# Reshaping a minibinder against a heme-binding protein

The starting design was a 90-residue minibinder that laid its strands across a helical patch of a heme-binding protein from Pseudomonadota.

Target sequence: MALTVTTRHVTTDAARRATEAALEHARTLGISISVAVVDRGGAVLSLVRDNDAPFHTASIAEDKAATAASFGAPTAAFGEALHNMGPVVFHGILQRSRMAAFGGGLPIMHDDERVGGIGVSGGKAEQDEACARAGLDALKA

Starting binder: SDVQVEVYPNTAYPDTIVVFILVDDNLVSVNQRTDKPDEEAPAFVRKKDGKTPVKLKLKGSDGKDTDITVAVKDGYAYVDVDGKEYVRRL

In silico complex, binder last:
């Protein structure tokens, strides 16, 4: 039995690149957002709030990023799954800290491994996810 | 044991689904590639080869292991939980 494991995490440089791309996409949509990127463990690597985005969007973006990193799933899909699993599961899971069931969080994957998450808050759920997607697209090699 | 299965596109990545599996009070998720050389070929996620079904073990409330496999074929996801199959259209 091994005592330790090695895990891979998205880099700070990649987190900054994804953050800037998400912010740029928000400008093209005419919305103001917060963007968070977390590593595999849910620790914040980047958190930026546009001046016009309400302050609560920063913590929502972080929660979306952490949720997506934890489950390896878009937060929209996570929310739909919880809804269909019934109210006991829905409320039980969402009472946990740093869980968000709204669209706008996407997992960051590399070689079929979860390496982090990106979360966006400030627009409609679909717009937030589009901004998060633009962040991921900037990371493609 | 009570089992619920939910399957969605992973919109972050092409040709990928995410499967949420609830076994009693244990919620897990699995990403599975759906890569298709043609529409009839099965697609599986296992690192870079794409051929081996994803296998996952859970402890249920009774302390026994729960065997979960996920496979994709012909526009369907096949999720097996301890020999019981759940089929979802993609």
């Amino acid at each position: 039995m091994a005592l330790t494991v090695t895990t891979r995490h998205v880099t700070t440089d990649a987190a900054r690149r994804a953050t800037e791309a998400a912010l740029e996409h928000a400008r093209t949509l005419g919305i103001s957002i917060s963007v968070a990127v977390v590593d595999r463990g849910g620790a914040v690597l980047s958190l930026v709030r546009d001046n016009d985005a309400p302050f609560h969007t920063a913590s929502i973006a972080e929660d979306k990023a952490a949720t997506a990193a934890s489950f390896g799933a878009p937060t929209a899909a996570f929310g739909e799954a919880l809804h269909n699993m019934g109210p006991v599961v829905f409320h039980g899971i969402l009472q946990r800290s740093r869980m968000a069931a709204f669209g706008g969080g996407l997992p960051i994957m590399h070689d079929d491994e979860r390496v982090g998450g990106i979360g966006v808050s400030g627009g409609k759920a679909e717009q937030d996810e589009a901004c998060a997607r633009a962040g991921l697209d900037a990371l493609k090699a | 044991s009570d089992v619920q299965v939910e399957v969605y596109p992973n919109t972050a990545y092409p040709d990928t689904i995410v499967v949420f599996i609830l076994v009693d009070d244990n919620l897990v998720s699995v990403n599975q590639r759906t890569d298709k050389p043609d529409e009839e070929a099965p697609a599986f996620v296992r690192k870079k080869d794409g051929k081996t079904p994803v296998k996952l073990k859970l402890k249920g409330s009774d302390g026994k292991d729960t065997d979960i496999t996920v496979a994709v074929k012909d526009g369907y996801a096949y999720v097996d939980v301890d020999g019981k199959e759940y089929v979802r259209r993609l």

The binder's Tyr8, Phe20 and Leu27 covered target residues including Phe71, Ala77, Ala81 and Met85, while a loop carrying Tyr13 reached the target strand around Met109. All structures and outcomes here were computed, so every statement about binding is a prediction, with no measurement behind it. Each variant was built on the incumbent, the best design so far, and compared with it.

## p.Glu6Leu

The substitution p.Glu6Leu left predicted binding essentially unchanged. On the first strand, leucine kept glutamate's packing against target Ala81, Asn84 and Met85 but gave up the hydrogen bond to Asn84. That bond seemed dispensable in this setting, and the starting design stayed.

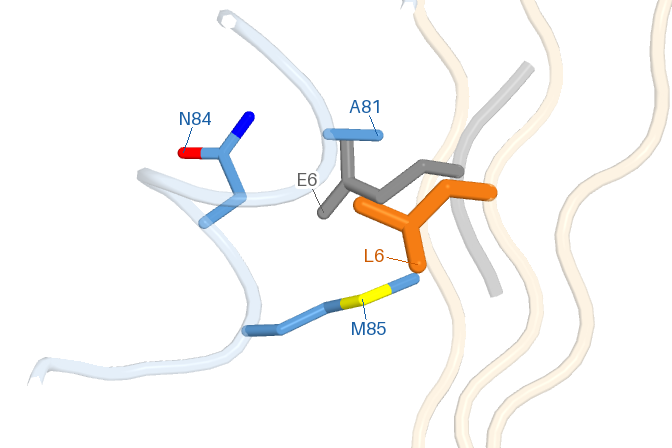
Close-up of p.Glu6Leu near target Ala81, Asn84 and Met85, with the old side chain gray, the new one orange and target residues blue. Each close-up shows one of several predicted models, with close polar atoms joined by dashes; the text follows the consensus of the predictions, so the two can differ.

## p.Pro42Lys

With p.Pro42Lys, predicted binding was stronger. The loop proline had made no steady target contact, whereas lysine packed against target Glu80 and formed a salt bridge with it. The charge pairing probably outweighed the hydrogen bonds lost from binder Tyr8 and Asn10. This variant became the incumbent.

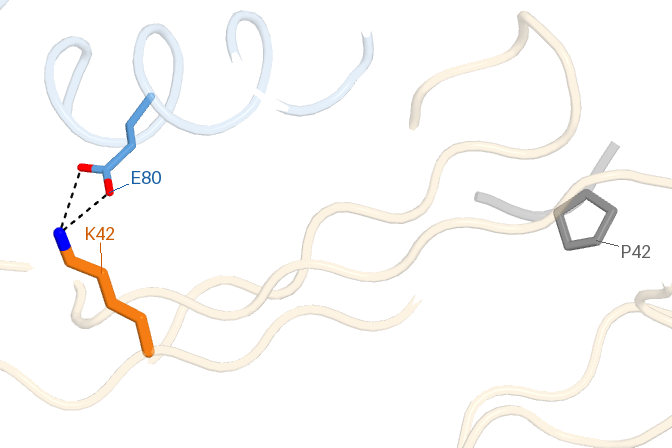
p.Pro42Lys beside target Glu80, with the old binder laid onto the new pose.

## p.Glu6Gln and p.Asn10Val

Together, p.Glu6Gln and p.Asn10Val were computed to be strongly unfavorable. Glu6 had hydrogen-bonded to target Asn84, and Asn10 had rested against target Pro74. The variant could not be placed reliably on the target, leaving no new contacts to show which substitution mattered. Both were dropped.

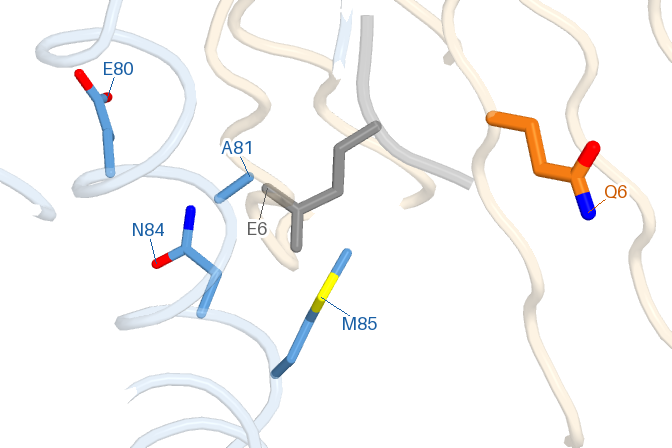
p.Glu6Gln near target Glu80, Ala81, Asn84 and Met85, with the variant laid onto the earlier pose.

## p.Phe20Met and p.Leu22Tyr

Combining p.Phe20Met and p.Leu22Tyr was predicted to diminish binding sharply, and no dependable binding arrangement emerged. On the second strand, Phe20 had covered target Phe71, Ala73, Ala77, Phe78 and Ala81, while Leu22 met Met85 and Val89. Losing a flat ring or adding a bulky one could each have spoiled the fit.

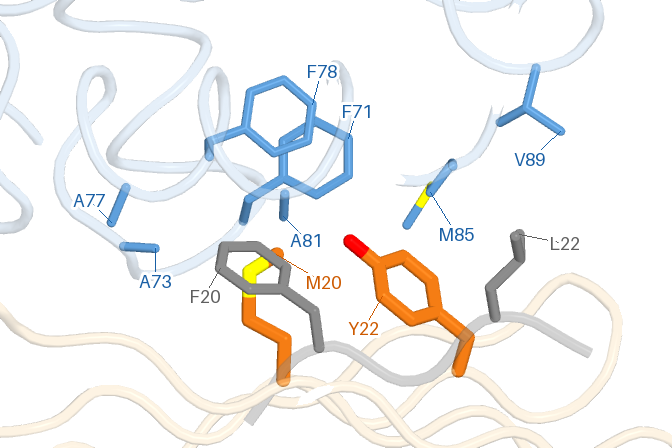
p.Phe20Met and p.Leu22Tyr with target residues including Phe71, Phe78, Met85 and Val89.

## p.Gln4Met, p.Glu6Gln and p.Leu22Gly

The trio p.Gln4Met, p.Glu6Gln and p.Leu22Gly was predicted to boost binding and became the incumbent. Met4 packed against target Asn84 and Met85, giving up a hydrogen bond to the Asn84 backbone. Gln6 kept glutamate's contacts and added a bond to the target's Ala81 backbone, which its amide can donate and a carboxylate cannot. Gly22 lost target Val89 and only grazed Met85, while binder Leu27 gained target Phe78.

No single substitution could take the credit. Gln6 was tolerated here, however, which cast suspicion on Val10 in the earlier pair.

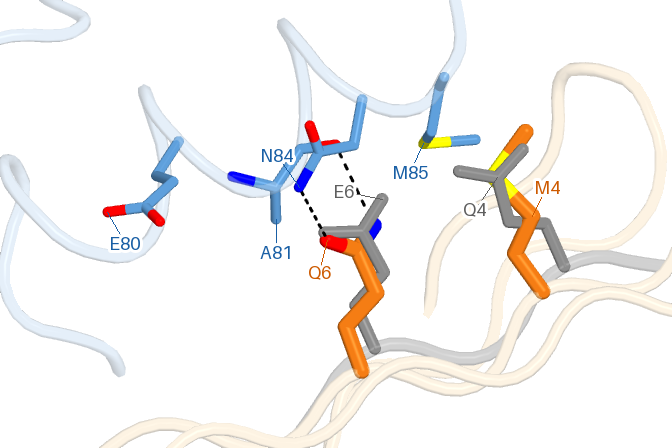
p.Glu6Gln and p.Gln4Met beside target Glu80, Ala81, Asn84 and Met85.

## p.Tyr13Leu, p.Thr16Ser and p.Val54Asp

Predicted binding was far weaker with p.Tyr13Leu, p.Thr16Ser and p.Val54Asp, and the model could not settle on a placement. Tyr13 had hydrogen-bonded to the target backbone at Pro107 and Met109 and packed against Ile108, Met109 and Leu136. Neither Thr16 nor Val54 had steadily touched the target, so tyrosine's loss was a likely cause, though aspartate might also have disturbed the binder's fold.

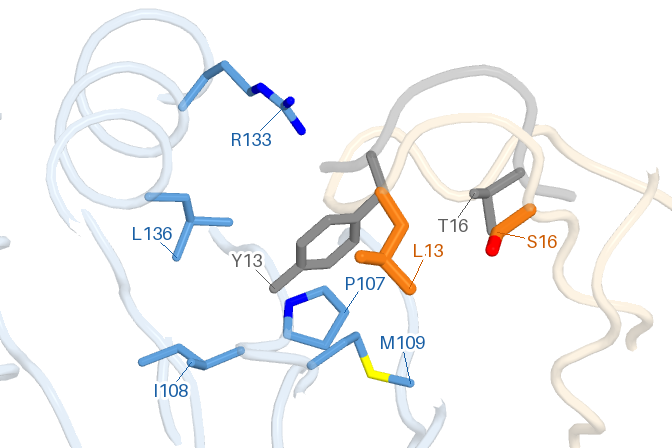
p.Tyr13Leu and p.Thr16Ser near target Pro107, Ile108, Met109, Arg133 and Leu136.

## p.Phe20Lys and p.Leu27Lys

The pair p.Phe20Lys and p.Leu27Lys was computed to be highly unfavorable and yielded no trustworthy complex. Phe20 and, on the third strand, Leu27 had covered a greasy target surface including Phe71, Phe78 and Met85. Burying lysines there would probably strip water from their charges without offering an acidic partner.

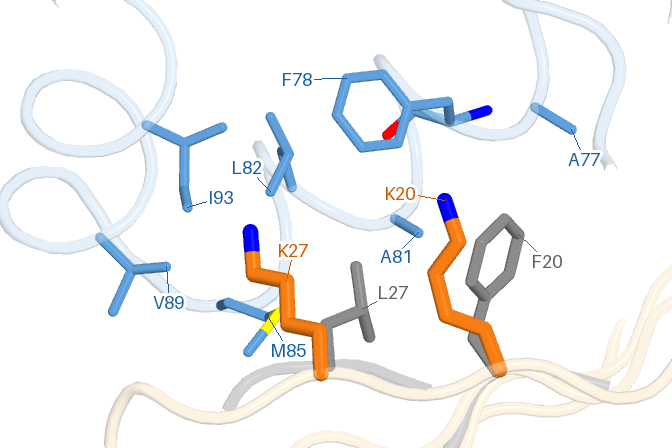
p.Phe20Lys and p.Leu27Lys near target Phe78, Ala81 and Met85, with the variant laid onto the earlier pose.

## p.Asp24Asn and p.Leu27Asn

With p.Asp24Asn and p.Leu27Asn, predicted binding was much weaker. Asn27 still met target Met85 but lost leucine's packing against Phe71 and Phe78. Loop residue 24 went from brushing target Met85 and Val89 to having no steady contact. The larger cost plausibly came from setting a polar amide opposite the aromatic rings.

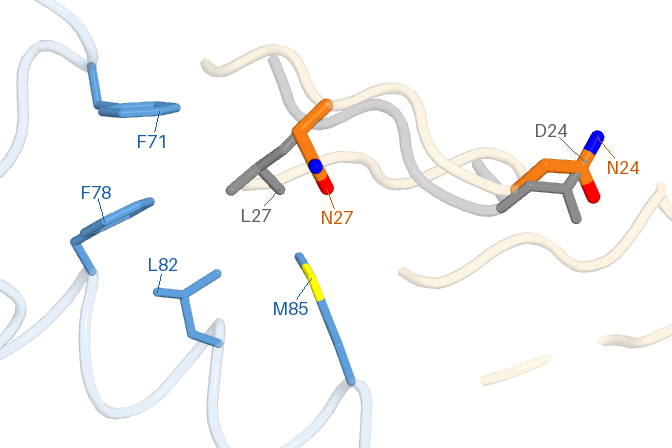
p.Leu27Asn and p.Asp24Asn with target Phe71, Phe78, Leu82 and Met85.

## p.Arg46Tyr

The substitution p.Arg46Tyr was computed to be roughly neutral. Neither side chain at this fourth-strand position engaged the target consistently, which probably explained why trading a charge for a ring mattered so little. Arg46 stayed.

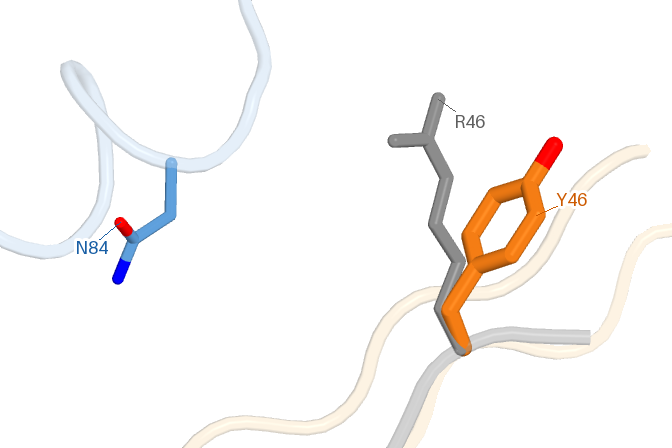
p.Arg46Tyr shown with target Asn84.

## p.Tyr13Ile

Predicted binding was weaker with p.Tyr13Ile. Isoleucine kept the packing against target Met109 but lost Ile108, Leu136 and the hydrogen bonds to the target backbone. A recovered bond from binder Asn10 to target Gly72 did not compensate. The site seemed to favor tyrosine's reach and hydroxyl, which leucine had also lacked.

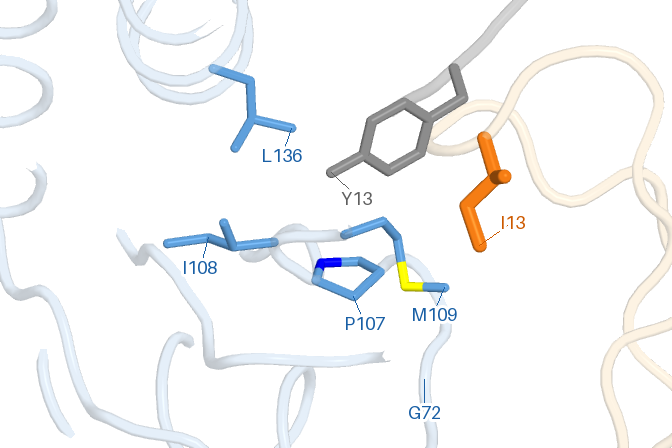
p.Tyr13Ile among target Gly72, Pro107, Ile108, Met109 and Leu136.

## p.Asn10His

The substitution p.Asn10His was predicted to diminish binding. Histidine kept the contact with target Pro74 and also reached Pro107, but binder Ala12 lost its own packing there. The ring may have displaced its loop neighbor, although the contacts did not clearly explain the decline.

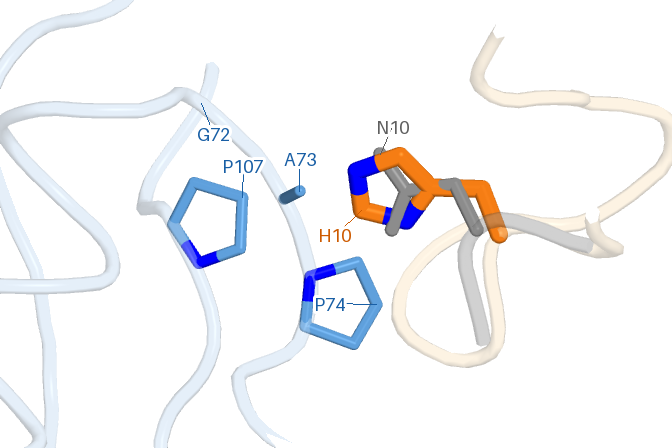
p.Asn10His near target Gly72, Ala73, Pro74 and Pro107.

## p.Gln6His

On its own, p.Gln6His was computed to be strongly unfavorable. Histidine still packed against target Ala81 and Asn84 but made neither of glutamine's hydrogen bonds to them. Leucine had done without such bonds in the starting design, so their loss may not be the whole explanation. The rigid, polar ring perhaps also suited this spot poorly.

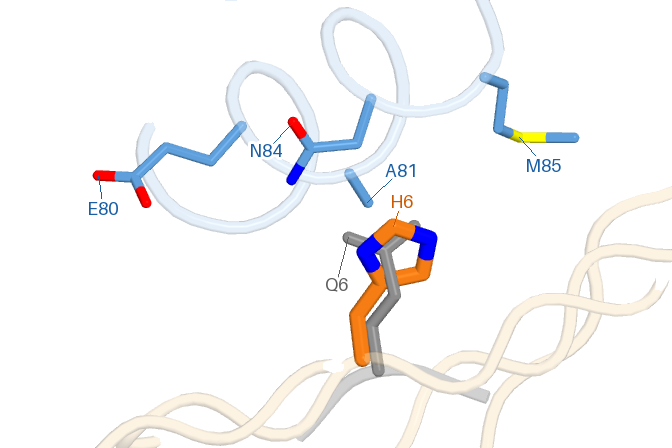
p.Gln6His beside target Glu80, Ala81, Asn84 and Met85.

## p.Ala12Gly and p.Thr34Ile

Predicted binding was stronger with p.Ala12Gly and p.Thr34Ile, and the pair became the incumbent. Gly12 traded alanine's packing against target Leu106 and Pro107 for a backbone hydrogen bond to target Lys140, which binder Tyr13 now also touched. Glycine's flexibility may have let the loop resettle. Loop position 34 had no steady target contact before or after, though an indirect contribution could not be excluded.

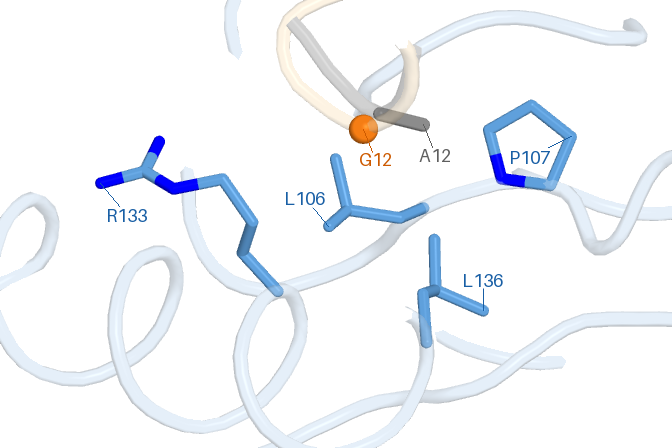
p.Ala12Gly near target Leu106, Pro107, Arg133 and Leu136.

## p.Asn31Ser and p.Lys42His

Pairing p.Asn31Ser with p.Lys42His was predicted to diminish binding greatly. On the third strand, Ser31 kept the hydrogen bond to the target's Gly72 backbone but no longer reached Met109. His42, shorter than lysine and usually uncharged, lost the salt bridge to target Glu80. Binder Gly12 and Tyr13 also let go of target Lys140, so several losses probably added up.

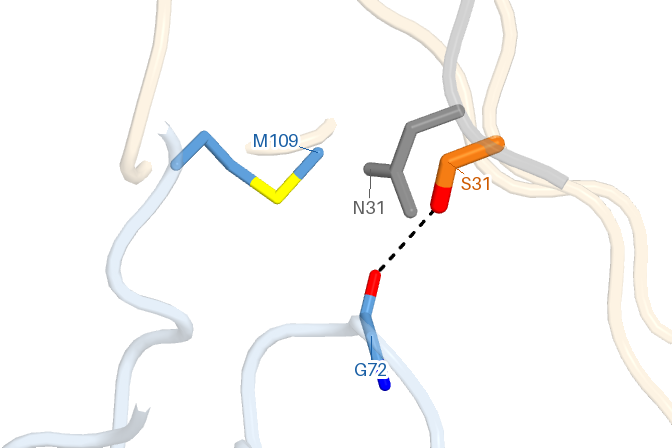
p.Asn31Ser beside target Gly72 and Met109.

## p.Met4Val, p.Tyr8Leu and p.Phe20Leu

The set p.Met4Val, p.Tyr8Leu and p.Phe20Leu was computed to be very unfavorable. Val4 preserved methionine's contacts. On the same strand, Leu8 kept only target Ala77, losing tyrosine's packing against Glu80 and Ala81 and its hydrogen bonds to Ala81 and Asn84. Leu20 no longer reached target Phe78. Removing both rings likely left the helical patch poorly covered.

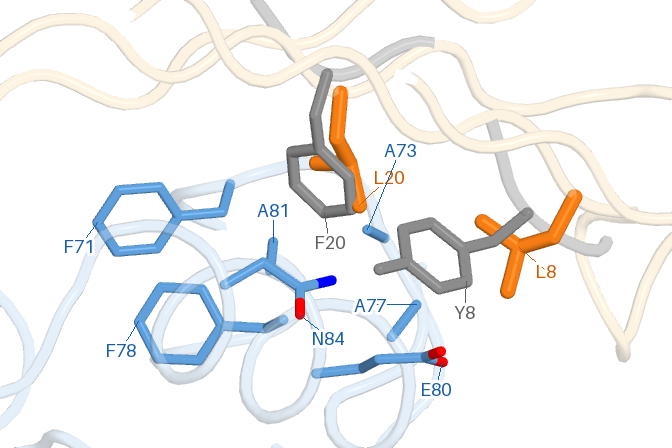
p.Phe20Leu and p.Tyr8Leu with target residues including Ala77, Phe78, Ala81 and Asn84.

## p.Tyr8Met, p.Phe20Lys and p.Phe44Glu

Under p.Tyr8Met, p.Phe20Lys and p.Phe44Glu, predicted binding was far weaker, and the binder's placement became uncertain. Methionine lacked the hydroxyl Tyr8 had offered the target, and lysine again put a charge at a hydrophobic site. Phe44 had only skimmed target Asn84 but might have supported the fold. These effects could not be separated.

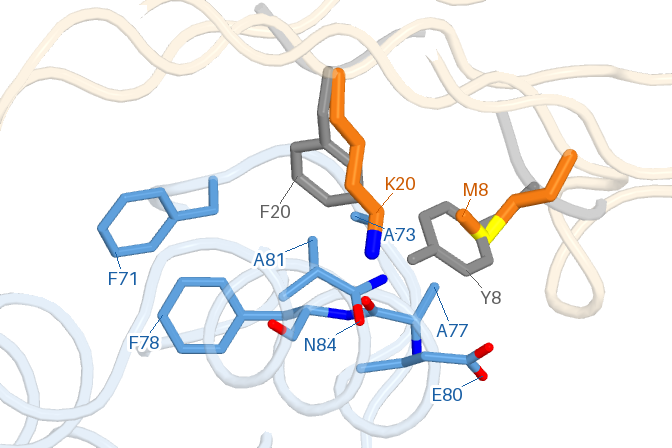
p.Phe20Lys and p.Tyr8Met near target Ala77, Phe78 and Ala81, with the variant laid onto the earlier pose.

## p.Phe20Leu

Alone, p.Phe20Leu was computed to be unfavorable. Leucine kept target Ala73 and Ala77 but lost Phe78 and Ala81, and binder Tyr8 lost its hydrogen bonds to target Ala81 and Asn84. Phenylalanine thus appeared both to fill the site and to help position Tyr8. The decline was smaller than with Val4 and Leu8 added, suggesting a further cost from one or both.

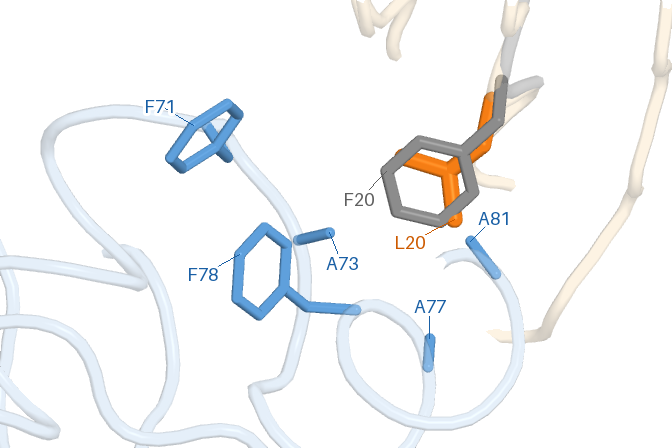
p.Phe20Leu among target Phe71, Ala73, Ala77, Phe78 and Ala81.

## The final design

The best design overall carried p.Gln4Met, p.Glu6Gln, p.Ala12Gly, p.Leu22Gly, p.Thr34Ile and p.Pro42Lys. Its predicted binding was far stronger than the starting design's, and its interface was modeled with confidence.

Final binder: SDVMVQVYPNTGYPDTIVVFIGVDDNLVSVNQRIDKPDEEAKAFVRKKDGKTPVKLKLKGSDGKDTDITVAVKDGYAYVDVDGKEYVRRL

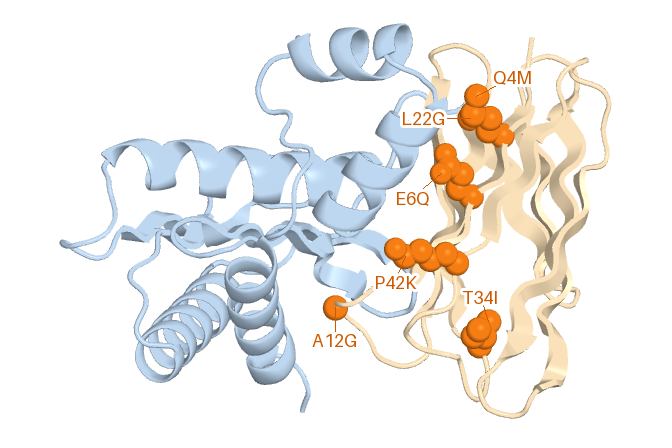
The final complex, with the target pale blue, the binder pale orange and side chains that differ from the start as orange spheres.

## What this target wants

The predictions favored hydrophobic cover for the target's helical patch, with binder Phe20 over Ala73, Ala77, Phe78 and Ala81, and binder Leu27 against Phe71, Phe78 and Met85. They also favored tyrosines, which both pack and hydrogen-bond: Tyr8 at target Ala81 and Asn84, and Tyr13 at target Met109.

Around that core, they favored a long positive side chain at binder position 42, facing target Glu80. Met4 and Gln6 near target Asn84, Gly12 near target Lys140 and Asn31 near target Gly72 also belonged to the best design, though none was shown alone to drive a gain.

The modeled results argued against charged or polar residues at binder positions 20 and 27, aliphatic replacements for the rings at 8, 13 and 20, and histidine at 6, 10 or 42. Several of those cautions rested on combined substitutions, with the most direct evidence at positions 6, 10, 13 and 20.